Engineer: The target is a Zn-ribbon domain-containing OB-fold protein from Alphaproteobacteria: MEEEKKASPTPRPLFQEAGTGALPDHPALFGGRCENCGFMFFPMQKYGCESCGSVKLTECVLTGRGKILTLAKVHEHKGPGREAPFTVAAVQLDDGPMVRALLDAATADETKYGDTVVTKLIPETRPNRGPYDLRFTRQAS

The starting minibinder is: GYKSIFDFQQEDTTTRFILYKEDGRWFLVELDENGKPIRIYEPKFSELKSILSNLPLDFIEEDLN

Modelled complex:
Amino acid sequence: MEEEKKASPTPRPLFQEAGTGALPDHPALFGGRCENCGFMFFPMQKYGCESCGSVKLTECVLTGRGKILTLAKVHEHKGPGREAPFTVAAVQLDDGPMVRALLDAATADETKYGDTVVTKLIPETRPNRGPYDLRFTRQAS
Amino acid sequence: GYKSIFDFQQEDTTTRFILYKEDGRWFLVELDENGKPIRIYEPKFSELKSILSNLPLDFIEEDLN
Repeated sequence: MEEEKKASPTPRPLFQEAGTGALPDHPALFGGRCENCGFMFFPMQKYGCESCGSVKLTECVLTGRGKILTLAKVHEHKGPGREAPFTVAAVQLDDGPMVRALLDAATADETKYGDTVVTKLIPETRPNRGPYDLRFTRQAS
Repeated sequence: GYKSIFDFQQEDTTTRFILYKEDGRWFLVELDENGKPIRIYEPKFSELKSILSNLPLDFIEEDLN
């Protein structure tokens, strides 16, 4: 009964997931583009362009590759939500949108401004979600 | 209470902050390289949103709204 009251996810997936077998190496992201001004964004939403306010928004596929613009390495956290340590990054995607997301724990400590990162799937542990969650991980030069 | 200690990196600059909530208000403490507070202030909503986009947004947005 409680599951009926949870907001259902939109039918649009946020990122490419494994379809029939192995996980993709660098899953694509499903974003949007404003038809009025060309602003690109992630994730896809229908409420209005944050640049110009138009509701004429088209779905588009974004590569899962970008560079670190900023990052916050959280060392201690007292409160609800995720336990520290974790790192959140602002990632400038090669395709244009800026995305804020968690870094993969395996590479987060060595990740710095300007590093190239790509998307990676990990198992989802939150309830009422699909089987995978998304991280960015540093790509070794 | 809410309390986070984080290093915010932008370009070649890394700054350590403490973000905490007290009596329904948010405070941001900027620390020097030795851990000494050099500034404590109530961030504006736009500043808080900009900085906190690098933290777990879901619970922080709930606390702001």

Analyst: All structures and binding outcomes here are computed, not measured.

Engineer: Is a design with methionine in place of binder Tyr2 and glutamate in place of Asp7 worth synthesizing? Tyr2 grazes target Lys78 and Pro80; Asp7 pairs backbones with target Lys73 and hydrogen-bonds to His75.

Analyst: No, it's predicted to bind worse. No reliable pose emerges. Glutamate's extra length may disturb the His75 bond, but either mutation could be responsible.

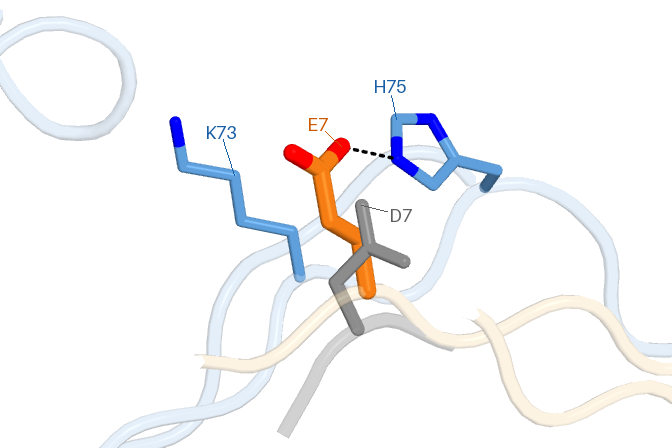
Glutamate replacing binder Asp7 near target Lys73 and His75, with the old side chain gray, the new orange and target residues blue. Here and below, any dashes link polar atoms that lie close in one sampled model; the text goes by what most predictions agree on, which may be fewer bonds.

Engineer: Up, down or flat: aspartate in place of Asn54 and glutamine in place of Leu55? These helix residues touch target Ala72 and Val88, and Val74, respectively.

Analyst: Predicted flat. The binder shifts, losing those contacts and others, while Gln55 only brushes target Arg100. This helix placement may contribute little.

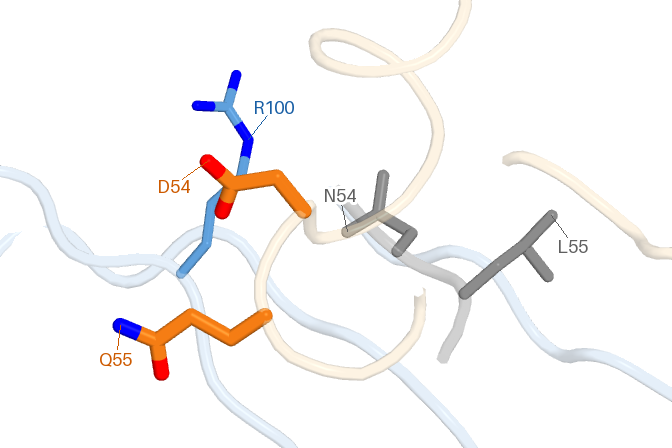
Binder Asp54 and Gln55 near target Arg100, with the old binder overlaid on the new pose.

Engineer: Assume serine in place of Gln9, which contacts target Leu71, Lys112 and Tyr113, and leucine in place of Phe59, which meets target Pro80. Does binding drop?

Analyst: No, it's predicted to stay level. Ser9 keeps only Leu71, backbone bond included; Leu59 touches target Pro80 and Gly81. Glutamine's longer reach seems dispensable.

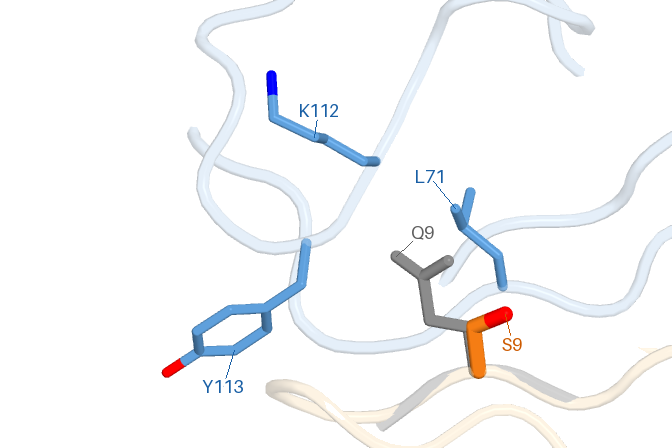
Serine replacing binder Gln9, with target Leu71, Lys112 and Tyr113.

Engineer: Are aspartate in place of Gln10 and lysine in place of Glu11 an upgrade? These loop residues rest against target Thr70 and Tyr113, respectively.

Analyst: Yes, a predicted upgrade, and this becomes the current lead. Lys11 keeps Tyr113, while Asp10 makes only glancing contacts. Binder Pro56 gains target Val88, but Asn54 loses its packing and Ser53 its bond to target Arg100. The rearranged charges may help; the contacts offer no clear explanation.

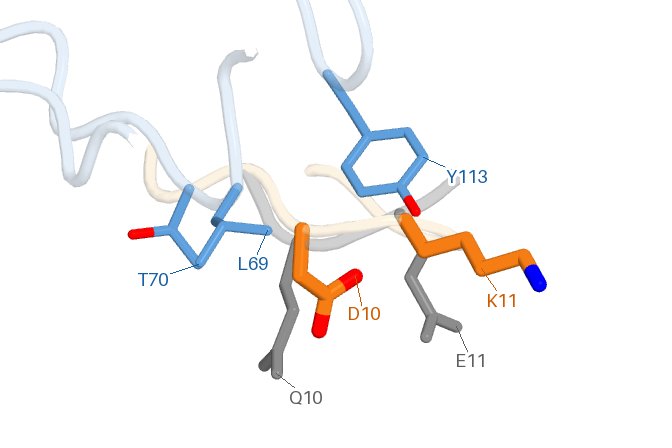
Binder Asp10 and Lys11, with target Leu69, Thr70 and Tyr113.

Engineer: Is proline in place of Ile5 with isoleucine in place of Ser53 worth making? Ile5 pairs backbones with target His75 and Glu76; Ser53 skims target Arg100.

Analyst: No, it's expected to bind far worse, with no dependable pose. Proline lacks a backbone amide hydrogen, so it likely breaks the strand pairing, though Ile53 may contribute.

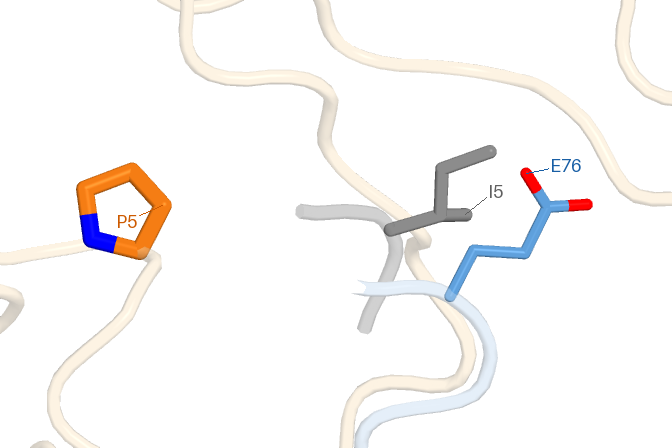
Proline replacing binder Ile5 near target Glu76, overlaid on the earlier pose.

Engineer: At those same positions, threonine in place of Ile5 and lysine in place of Ser53: up, down or flat?

Analyst: Flat, by prediction. Thr5 preserves the pairing and trades packing against target Glu76 for a hydrogen bond; Lys53 remains peripheral. Position 5 apparently matters mainly for its backbone.

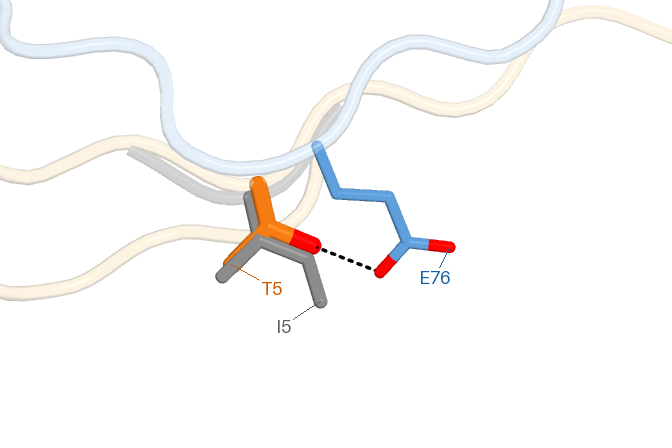
Threonine replacing binder Ile5 beside target Glu76.

Engineer: Suppose tyrosine in place of Phe6, which lies against target Val74, and methionine in place of Lys11, against target Tyr113. Does binding fall?

Analyst: Yes, it's predicted to fall sharply, and the pose becomes uncertain. A hydroxyl may suit the hydrophobic contact poorly, or lysine's charge may be missed.

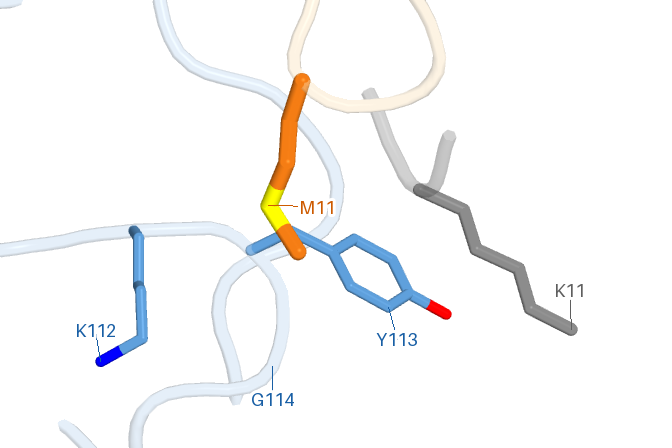
Methionine replacing binder Lys11 near target Lys112, Tyr113 and Gly114, overlaid on the earlier pose.

Engineer: Do proline in place of Lys3 and valine in place of Asp7 improve on the current lead? Lys3 pairs backbones with target Lys78; Asp7 holds target Lys73 and His75.

Analyst: No, they're a large predicted downgrade, without a trustworthy pose. Proline could disrupt the pairing, and valine's side chain cannot hydrogen-bond to His75.

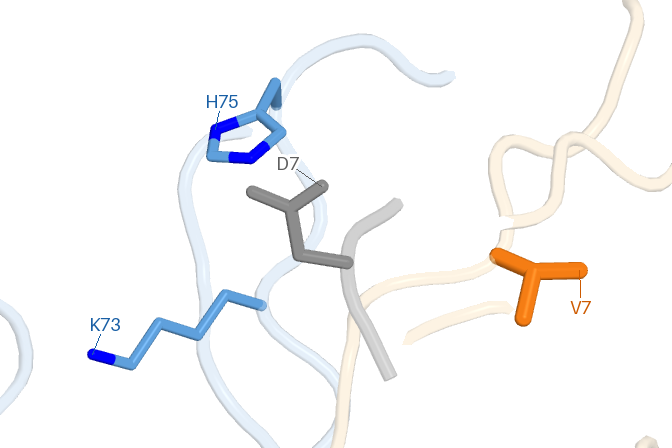
Valine replacing binder Asp7 near target Lys73 and His75, overlaid on the earlier pose.

Engineer: Should I synthesize glutamate in place of Asp7 with glycine in place of Lys11? The originals touch target Lys73 and His75, and Tyr113, respectively.

Analyst: No, its predicted binding is much worse. Glu7 stays paired, but both it and binder Arg16 lose their hydrogen bonds to His75, and Gly11 hardly reaches Tyr113. Aspartate's length may matter beyond its charge, though glycine could share the blame.

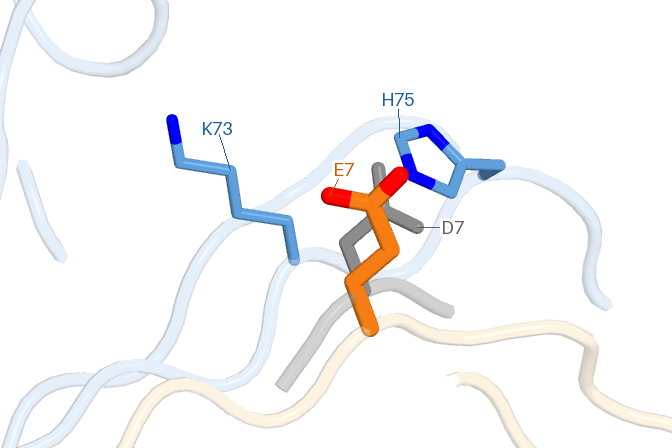
Glutamate replacing binder Asp7, with target Lys73 and His75.

Engineer: Up, down or flat for serine in place of Gly1 and phenylalanine in place of Pro56? Gly1 grazes target Lys78 and Gly79; Pro56 nestles against target Phe86, Val88 and Leu102.

Analyst: Predicted up, by a lot, making this the current lead. The binder repositions, yet Ser1 still only grazes and Phe56 finds no lasting contact. Removing proline might free the loop, but that is conjecture.

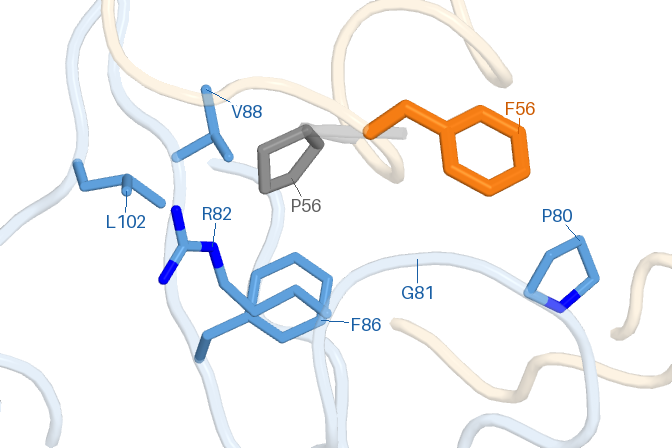
Phenylalanine replacing binder Pro56, with target Pro80, Phe86, Val88 and Leu102.

Engineer: Assume tyrosine in place of Asp7, the partner of target Lys73 and His75, and lysine in place of Glu61, which has no stable target contact. Does binding drop?

Analyst: Yes, it's predicted to drop steeply. The pose moves, and although Tyr7 stays paired, the bonds from positions 7 and 16 to His75 disappear again. Binder Asn54 also loses a bond to target Arg100. Aspartate may organize the network around His75.

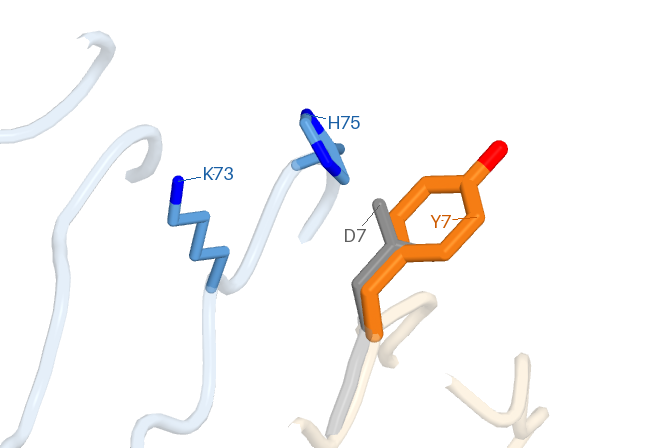
Tyrosine replacing binder Asp7, with target Lys73 and His75.

Engineer: Are leucine in place of Phe6 and threonine in place of Asp7 an upgrade? The originals cover target Lys73, Val74 and His75.

Analyst: No, a large predicted downgrade with no credible pose. Leucine may cover Val74 less well, and threonine lacks aspartate's carboxylate.

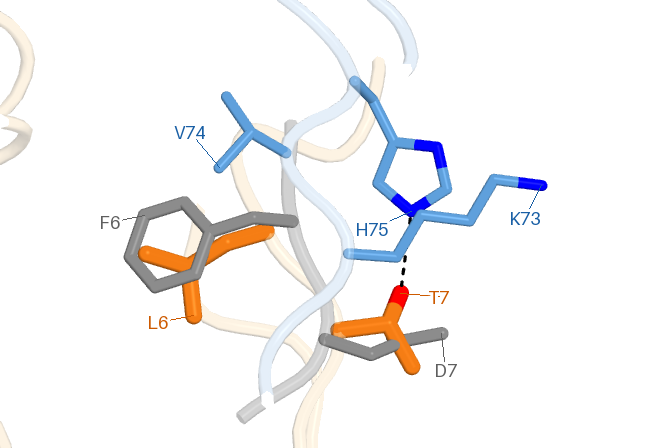
Binder Leu6 and Thr7, with target Lys73, Val74 and His75.

Engineer: Is methionine in place of Ser53 with isoleucine in place of Leu55 worth synthesizing? Ser53 brushes target Arg100; Leu55 leans on target Val74.

Analyst: No, it's predicted to bind far worse. The pose shifts, Met53 engages Arg100, and Ile55 moves to target Ala72. Losing Val74 is a doubtful explanation, since the Gln55 design tolerates that; the cause is unclear.

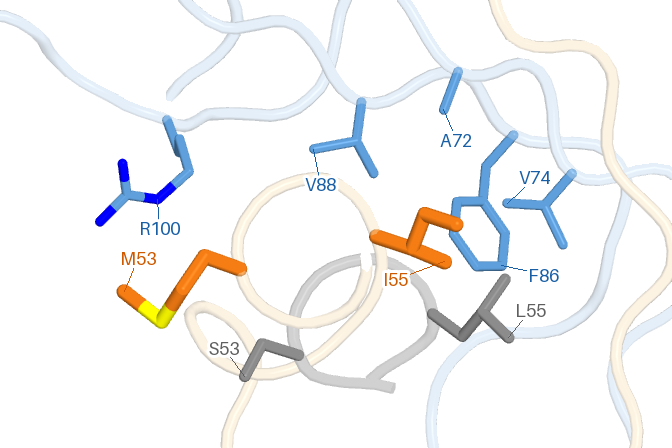
Binder Met53 and Ile55, with target Ala72, Val74 and Arg100.

Engineer: Up, down or flat: threonine in place of Asn54, now hydrogen-bonded to target Arg100, and isoleucine in place of Phe56, which has no steady partner?

Analyst: Predicted up, so this becomes the current lead. Thr54 meets target Val88, Ile56 meets target Pro80, and binder Asp58 gains a salt bridge to target Arg126. Better hydrophobic fit and charge pairing plausibly combine.

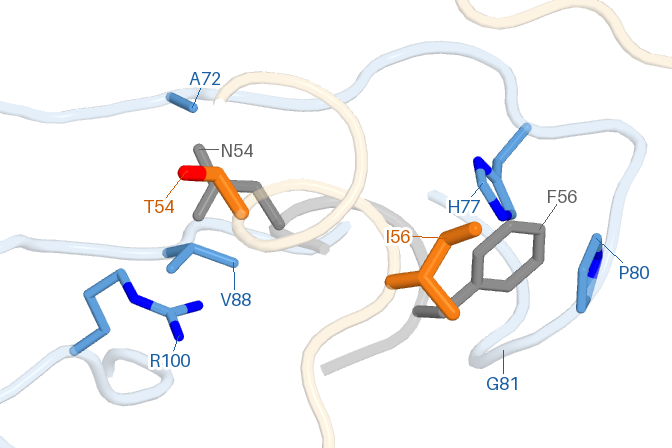
Binder Thr54 and Ile56, with target Pro80, Val88 and Arg100.

Engineer: Suppose glutamate in place of Lys3, paired with target Lys78, and valine in place of Thr54, against target Val88. Does binding weaken?

Analyst: Yes, it's predicted to weaken greatly. Both contacts survive, but binder Leu57 loses target Arg100 and Ala101. The charge reversal or missing hydroxyl might unsettle the fit.

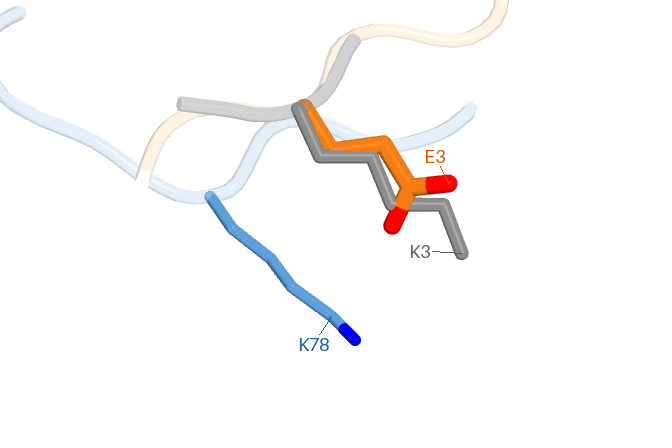
Glutamate replacing binder Lys3 beside target Lys78.

Engineer: Do proline in place of Leu57 and tyrosine in place of Asp58 beat the current lead? Leu57 sits among target Val88, Arg100, Ala101 and Leu102; Asp58 forms salt bridges with target Arg126 and Arg129.

Analyst: No, a predicted downgrade. The binder shifts, neither new residue holds the target, and Ile56 leaves target Pro80. Losing both the hydrophobic anchor and the charge pairing likely explains it.

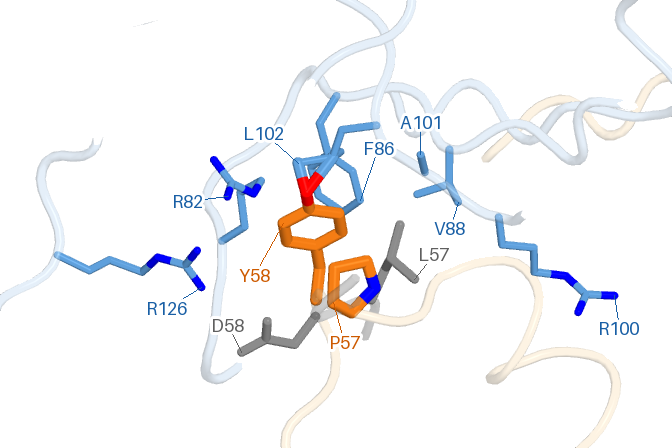
Binder Pro57 and Tyr58, with target Val88, Arg100, Leu102 and Arg126.

Engineer: Which design comes out best?

Analyst: The one carrying Ser1, Asp10, Lys11, Thr54 and Ile56, with a confident modelled interface and far better predicted binding than the start: SYKSIFDFQDKDTTTRFILYKEDGRWFLVELDENGKPIRIYEPKFSELKSILSTLILDFIEEDLN

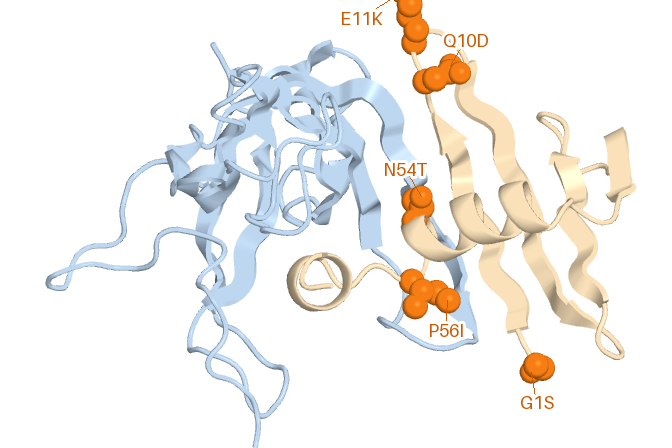
The final complex, target pale blue and binder pale orange, with changed side chains as orange spheres.

Engineer: What does this target want?

Analyst: The predictions favor a strand whose positions 3, 5, 7 and 9 pair backbones with the target between Leu71 and Lys78. Positions 5 and 9 tolerate small polar side chains. The favored binder has aromatic Phe6 on target Val74, short acidic Asp7 joining Arg16 at target His75, and Lys11 against target Tyr113.

Further along, they favor small Thr54 against target Val88, aliphatic Ile56 and Leu57 against target Pro80 and the Val88–Leu102 patch, and acidic Asp58 facing target Arg126 and Arg129.

They disfavor proline in the pairing strand, replacing Phe6, Asp7 or Lys11, and giving up Leu57 and Asp58. Because the mutations come in pairs, each single-residue preference remains an inference.